The binder covers a patch of loops and helices where aromatic side chains lie among arginines and glycines. The target is a DUF2493 domain-containing protein from Acidihalobacter, and the binder is a 69-residue minibinder.

Target: MKRVLVAGGTSDNAHSRVYHALYSVHERWSIGCVMHGGSSETDSLAQAWADQQGIPTEIYAAEWRRLGFAAGPARHGRIFDEGRPDLLVAFPGGRGTPDLVARARASGVPILDLRAARVG

Starting binder: MREILKVVRGIPDPKIRRKFLKKLKASPKSVEEVRAIIGEALRAVNSTIGDKLMDAYMDYEEEEEAKAQ

Here is the predicted structure of the unmutated complex.
């Protein structure tokens, strides 16, 4: 069972992209938990997909009131230190997505990088 | 700046909303001054609005950097 972190923003055809990718990952590796930030269109779609599948989710909200500008980086730290994803699936968009990709690389977490609109 | 104002107009608390609209609409400001206002606003809003505000601010900052080139 894989702990899958989803990251991304608003994009054309987000529903189709998110659902197809998550079905593909689930079919191959069995998703046991979907992790996300709770704010973007991508996050909402991943939540909806997980709900439809009966798969638990973990939402990592940023603590803007407590941390101000540090809340984004702190959220990403908690995701990797406490959430410990087994896979990052990165979709187009989102200002925080590049940092999550960088942290996944630094932590040795595999990445399914779907941010490029044109692959070939 | 347009997207920042859009987010601020969505703040539910009318005192907080008016405060930050006034600050952001005042005379022309540097990126540093806008950043200070955004920092204060982030500490006054819930997590969802904070995410939107931060995204809008980063768009604004990127646009201002592009103008400097």
């Amino acid at each position: 069972m894989k702990r899958v972190l989803v990251a991304g923003g608003t994009s054309d055809n987000a529903h189709s992209r998110v659902y197809h990718a998550l079905y593909s990952v689930h079919e191959r590796w069995s998703i046991g938990c979907v992790m996300h930030g709770g704010s973007s269109e991508t996050d909402s779609l991943a939540q909806a997909w997980a709900d439809q599948q009966g798969i638990p989710t973990e939402i990592y909200a940023a603590e803007w009131r407590r941390l101000g500008f540090a809340a984004g980086p702190a959220r990403h730290g908690r995701i990797f230190d406490e959430g410990r994803p087994d896979l990052l699936v990165a979709f187009p968009g989102g200002r925080g997505t590049p940092d999550l990709v960088a942290r996944a690389r630094a932590s040795g977490v595999p990445i399914l990088d779907l941010r490029a609109a044109r692959v070939g | 700046m347009r997207e920042i104002l859009k987010v601020v107009r969505g703040i539910p608390d009318p005192k907080i909303r008016r405060k930050f609209l006034k600050k952001l609409k005042a005379s022309p400001k540097s990126v540093e001054e806008v950043r200070a206002i955004i920092g204060e606003a982030l500490r006054a809003v819930n997590s969802t609005i904070g995410d939107k505000l931060m995204d809008a601010y980063m768009d604004y900052e990127e646009e201002e950097e592009a103008k400097a080139q």

Every structure here, and every gain, loss or tie, is computed rather than measured. Mutations are always in the binder, and the residues they touch are the target's. Each mutant is compared with the parent sequence, the best design so far.

Q: Glycine 39 to phenylalanine, leucine 42 to glutamate, asparagine 46 to histidine and aspartate 55 to valine alter contacts with Phe69, Trp64, Arg65 and Arg95. Is predicted binding stronger or weaker?

A: Far weaker, with no reliable placement on the target. Putting a charge where leucine met Trp64 and Phe69 is a plausible cause.

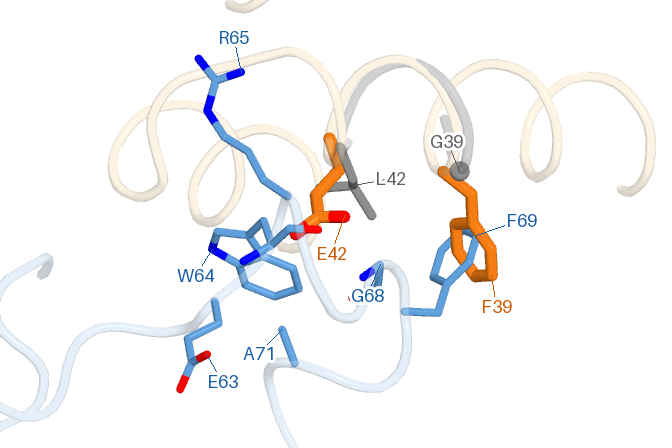
Leucine 42 to glutamate and glycine 39 to phenylalanine on the parent's pose near Trp64 and Phe69, with old side chains gray, new ones orange and target residues blue. Here and below, any dashes link polar atoms that lie close in one sampled model; the text counts only contacts that most of the models share.

Q: Asparagine 46 grazes Trp64 and Arg65. Is the aspartate mutant predicted to bind less well than the parent?

A: No, about as well, so the parent stays. Aspartate brushes only Trp64, suggesting that this loop position contributes little.

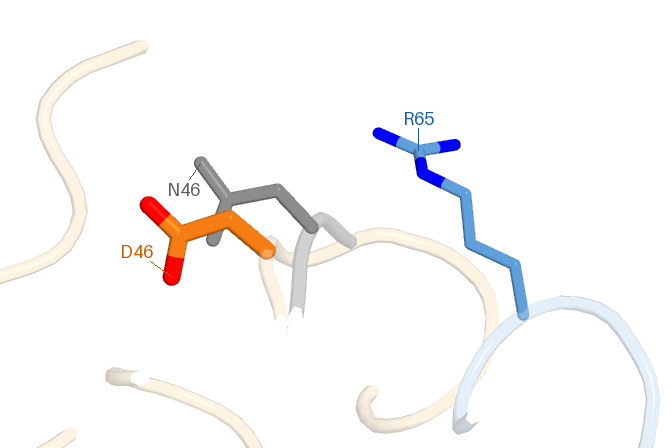
Asparagine 46 to aspartate, with target Arg65.

Q: Isoleucine 38 to valine and leucine 42 to arginine alter contacts with Phe69 and Trp64; aspartate 55 to glutamate and glutamate 62 to tyrosine alter those with Arg95. Do the predictions favour or disfavour this mutant?

A: They strongly disfavour it, and its position is uncertain. Arginine may be unwelcome in the aromatic patch, and tyrosine cannot keep glutamate's salt bridge.

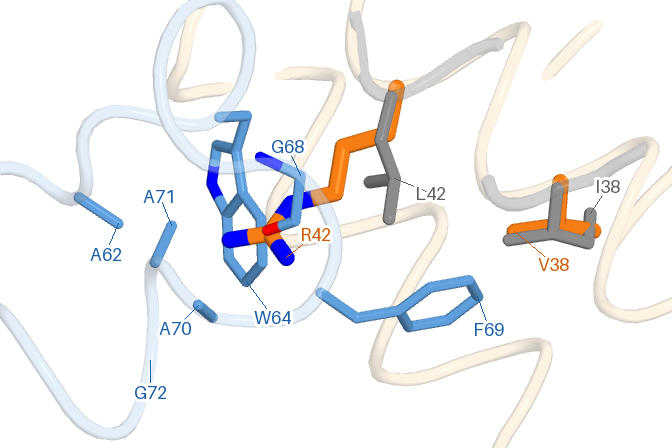
Leucine 42 to arginine and isoleucine 38 to valine on the parent's pose, near Trp64 and Phe69.

Q: Take leucine 42 to phenylalanine, serine 47 to arginine, aspartate 51 to asparagine and aspartate 59 to glutamate. The originals meet Trp64 and Phe69; Ala62 and Trp64; Ser39, Trp64 and Arg75; and Arg95, respectively. Stronger or weaker predicted binding?

A: Much weaker, without a dependable pose. Among several suspects, asparagine lacks the charge that paired with Arg75.

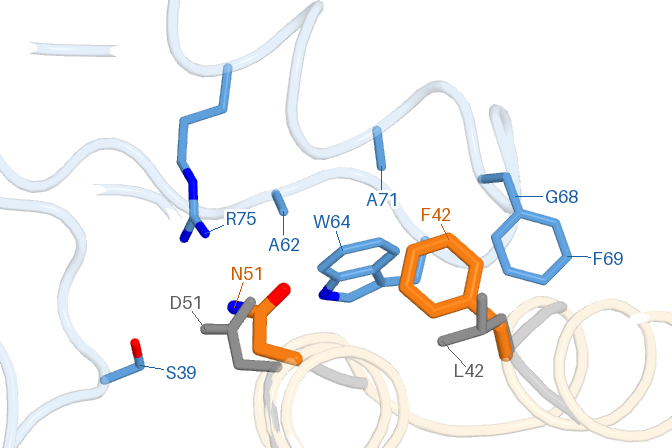
Aspartate 51 to asparagine and leucine 42 to phenylalanine on the parent's pose, near Ser39, Trp64, Phe69 and Arg75.

Q: Arginine 35 to methionine, leucine 42 to valine, arginine 43 to tyrosine and methionine 58 to isoleucine affect contacts with Phe69, Trp64, Gly68 and Arg95, plus hydrogen bonds to the Arg65 and Arg66 backbone. Does modelled binding suffer?

A: Yes, badly, and no trustworthy complex emerges. Tyrosine probably cannot reproduce arginine's bonds to the target backbone.

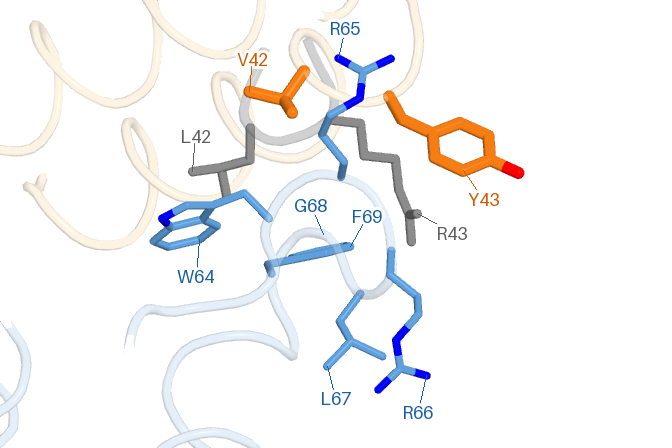
Arginine 43 to tyrosine and leucine 42 to valine, near Trp64, Arg65, Arg66 and Phe69.

Q: Arginine 35 to alanine, leucine 42 to phenylalanine, valine 45 to isoleucine and aspartate 59 to asparagine replace residues touching Phe69, Trp64, Arg65 and Arg95. Is binding predicted to gain or lose?

A: It loses heavily, leaving the pose unresolved. Phenylalanine may crowd the target's rings, while asparagine gives up a salt bridge to Arg95.

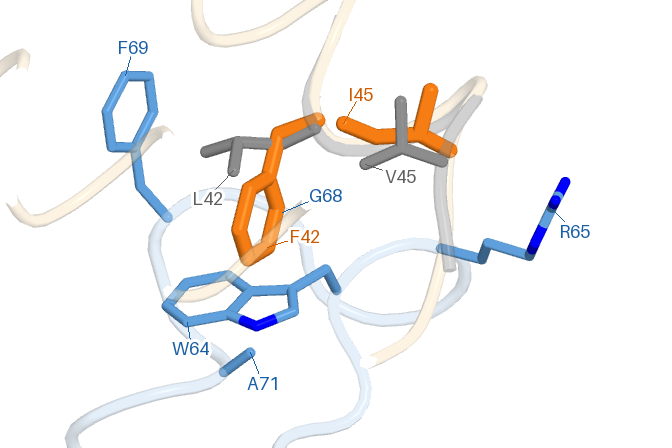
Leucine 42 to phenylalanine and valine 45 to isoleucine on the parent's pose, near Trp64, Arg65 and Phe69.

Q: Threonine 48, in the binder's fourth helix, makes no lasting target contact. With threonine 48 to valine, is predicted binding stronger or weaker?

A: Stronger, and this mutant becomes the parent sequence. Valine rests against Ser39. It has threonine's shape with a methyl in place of the hydroxyl, so it probably settles there without the cost of stripping water from a polar group.

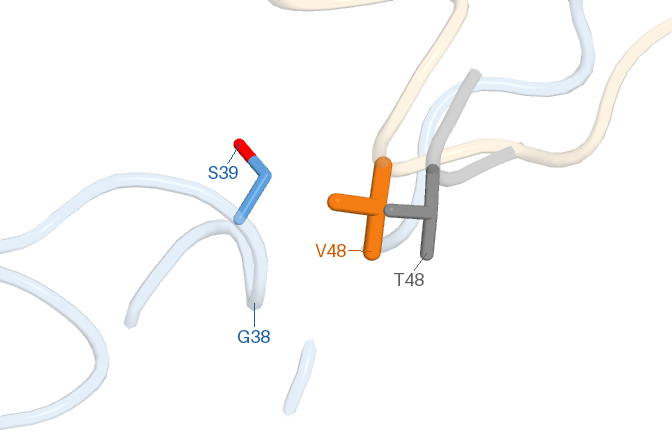
Threonine 48 to valine, beside Gly38 and Ser39.

Q: Glutamate 62 forms a salt bridge with Arg95. Is the aspartate mutant expected to bind less well?

A: No, about as well, and the parent is kept. The shorter acid still reaches Arg95.

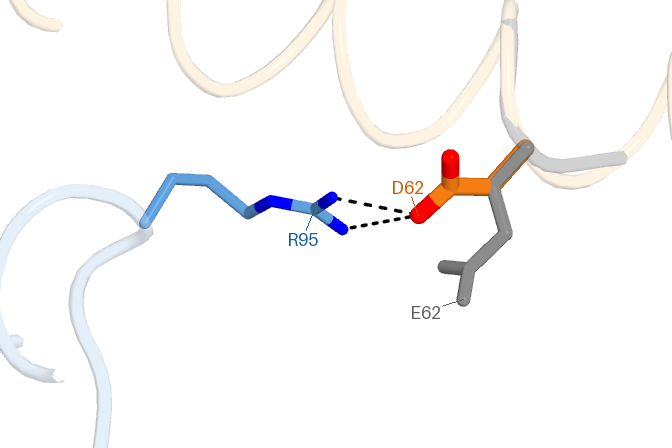
Glutamate 62 to aspartate, with Arg95.

Q: Isoleucine 38 to phenylalanine, leucine 42 to valine and glycine 50 to alanine change residues near Phe69 or Trp64, and glutamate 62 to glutamine changes a partner of Arg95. Is modelled binding favoured or disfavoured?

A: Strongly disfavoured, with no convincing placement. Staying hydrophobic around the rings may not suffice when the shapes change, though the lost charge could also matter.

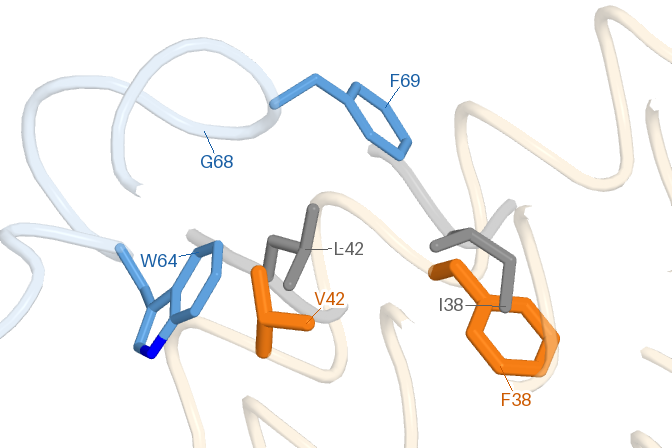
Leucine 42 to valine and isoleucine 38 to phenylalanine, near Trp64 and Phe69.

Q: Valine 48 lies against Ser39. Does valine 48 to asparagine make predicted binding stronger or weaker?

A: Weaker, so valine stays. Asparagine only skims Ser39. Both polar residues tried here trail valine, which suggests a preference for a nonpolar side chain.

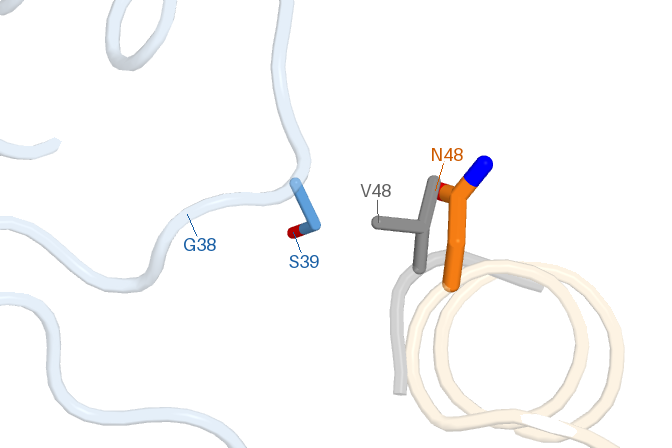
Valine 48 to asparagine, beside Gly38 and Ser39.

Q: Consider serine 27 to glycine, asparagine 46 to aspartate, methionine 54 to asparagine and tyrosine 57 to phenylalanine. Serine has no steady contact, asparagine grazes Trp64, methionine meets Trp64 and Phe69, and tyrosine meets Phe69. Does predicted binding fall?

A: No, it improves, and all four mutations enter the parent sequence. The binder's Phe57 still meets Phe69, its Asn54 keeps only Trp64, its Asp46 brushes Trp64 and Arg65, and its Gly27 stays clear. These contacts do not explain the gain, and no single mutation can take the credit.

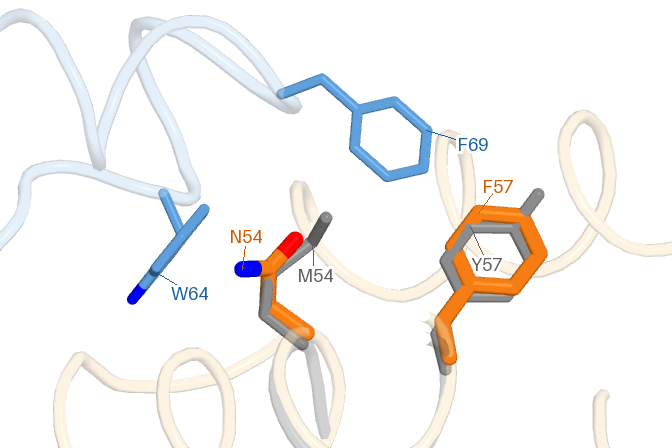
Methionine 54 to asparagine and tyrosine 57 to phenylalanine, with Trp64 and Phe69.

Q: Arginine 35 to isoleucine, arginine 43 to lysine, serine 47 to glutamate and aspartate 55 to glutamine alter contacts with Phe69, the Arg65 to Gly68 stretch, Ala62, Trp64 and Arg95. Do the predictions favour this set?

A: They strongly disfavour it, and the pose is unreliable. Hydrogen bonds from positions 43 and 47 to the target backbone may depend on the original side chains.

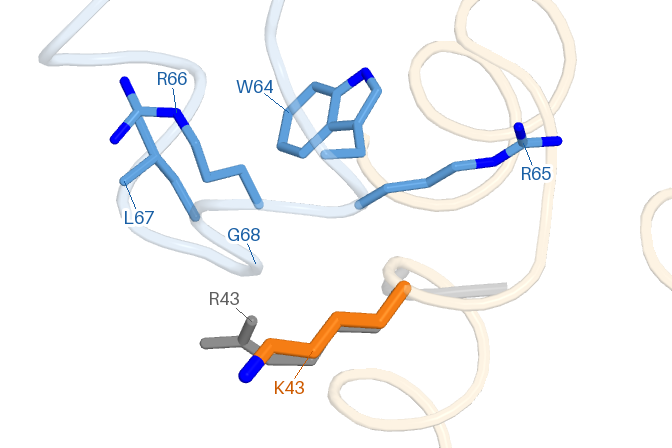
Arginine 43 to lysine, near Arg65, Arg66 and Gly68.

Q: Glutamate 62 still pairs with Arg95 in the present parent. Does glutamate 62 to aspartate now give stronger or weaker predicted binding?

A: Neither; about equal, and glutamate stays. The salt bridge again survives, so exact length seems unimportant.

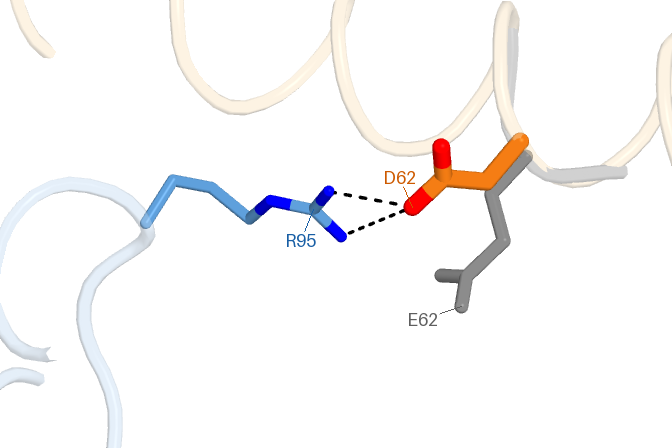
Glutamate 62 to aspartate, beside Arg95.

Q: Arginine 35 to asparagine, leucine 42 to glutamine, valine 45 to phenylalanine and glutamate 62 to arginine replace partners of Phe69, Trp64, Arg65 and Arg95. Is this mutant predicted to bind less well?

A: Yes, far less well, with no credible pose. Glutamine brings polarity to the aromatic patch, and the new arginine may repel Arg95.

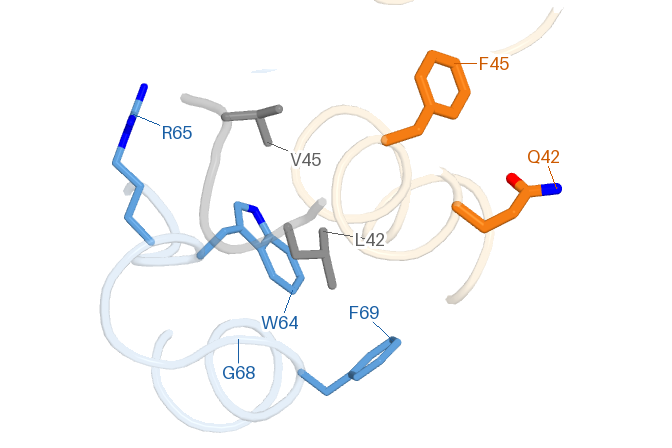
Leucine 42 to glutamine and valine 45 to phenylalanine on the parent's pose, near Trp64, Arg65 and Phe69.

Q: Isoleucine 49, in the fourth helix, has no stable target contact. Does isoleucine 49 to threonine favour or disfavour modelled binding?

A: It does neither, and is not kept. Threonine also stays off the target.

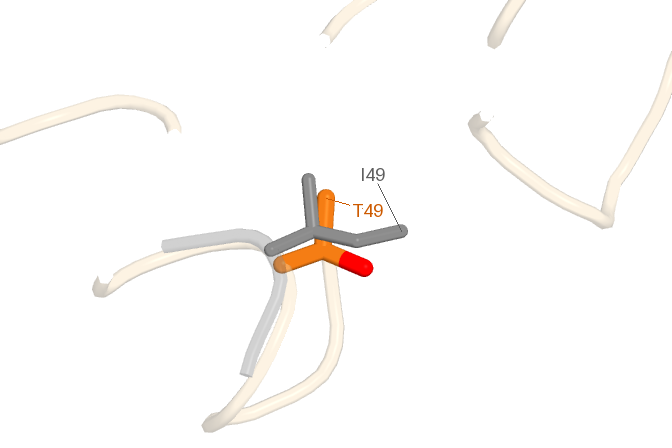
Isoleucine 49 to threonine, with no target residue close enough to draw.

Q: Glycine 39 to methionine and phenylalanine 57 to tryptophan change neighbours of Phe69; serine 47 to tryptophan and glycine 50 to isoleucine change neighbours of Trp64, the serine also bonding to Ala62. Stronger or weaker predicted binding?

A: Far weaker, and the binder cannot be placed with confidence. Every replacement is larger, so crowding is a likely cause.

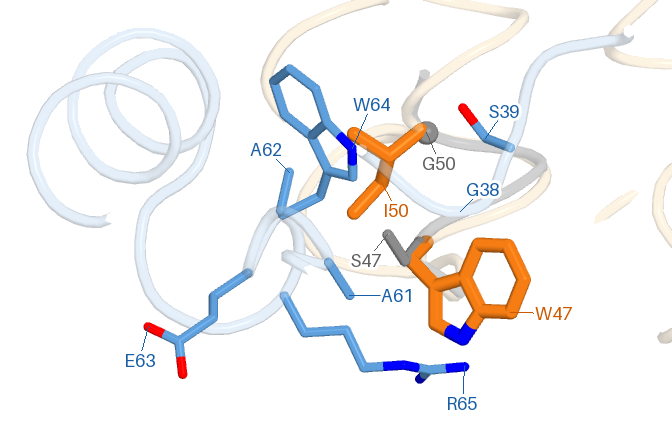
Serine 47 to tryptophan and glycine 50 to isoleucine on the parent's pose, near Ser39, Ala62 and Trp64.

Q: Isoleucine 38 to leucine, arginine 43 to lysine, aspartate 59 to glutamate and glutamate 62 to aspartate alter partners of Phe69, Arg65, Arg66, Gly68 and Arg95. Is binding expected to decline?

A: Yes, sharply. The binder's Leu38 keeps Phe69, its Asp62 keeps the salt bridge, and its Leu42 gains Gly68. However, its Lys43 holds Arg65 but loses Gly68 and the Arg66 hydrogen bond, and its Glu59 only grazes Arg95. Since aspartate 62 is neutral alone, the other mutations are likelier causes.

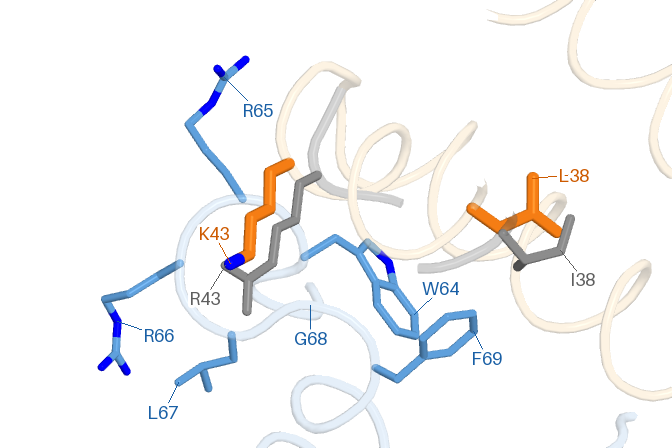
Arginine 43 to lysine and isoleucine 38 to leucine, near Arg65, Arg66 and Phe69.

Q: Isoleucine 16, in the second helix, makes no steady target contact. Does isoleucine 16 to valine help or hinder predicted binding?

A: Neither, and the parent stands. Valine likewise lies away from the interface.

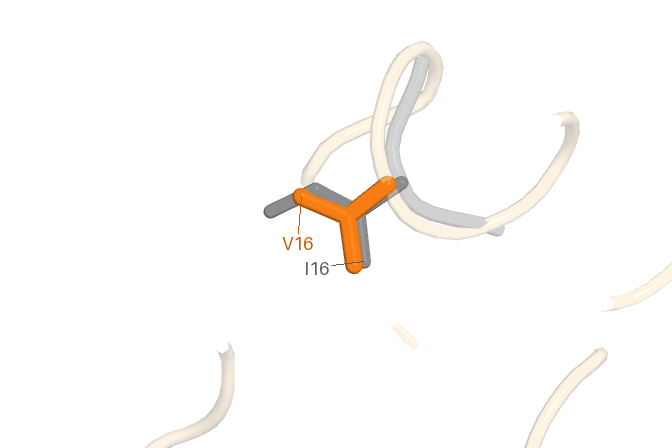
Isoleucine 16 to valine, with no target residue near enough to show.

The best design carries serine 27 to glycine, asparagine 46 to aspartate, threonine 48 to valine, methionine 54 to asparagine and tyrosine 57 to phenylalanine. It is predicted to bind far better than the starting binder, with a confidently modelled interface.

Final binder: MREILKVVRGIPDPKIRRKFLKKLKAGPKSVEEVRAIIGEALRAVDSVIGDKLNDAFMDYEEEEEAKAQ

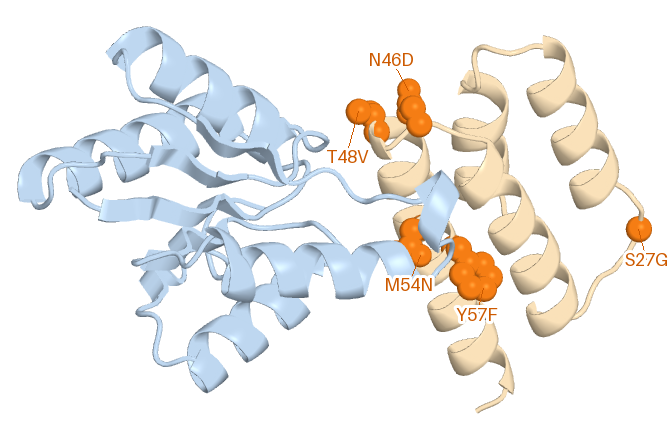
The final complex, with the target pale blue, the binder pale orange and side chains that differ from the start as orange spheres.

The predictions favour a binder that fits closely around the target's Trp64 and Phe69, using hydrophobic Ile38, Leu42 and Phe57, flanked by Arg35 and Asn54. They favour a small nonpolar side chain at binder position 48, against target Ser39; valine there is the only gain traced to one mutation.

On the polar side, the favoured design keeps binder Arg43 and Ser47 bonded to the target backbone, and binder Asp51 engaging target Ser39, Trp64 and Arg75. Around target Arg95 it keeps the binder's Asp55, Met58, Asp59 and either acid at 62.

The predictions argue against a polar residue at binder position 48, replacing Leu42, Arg43 or Ser47, enlarging Gly39 or Gly50, and removing the acids that face target arginines. Apart from position 48, these warnings come from mutants with several changes, so the blame on any one residue remains an inference.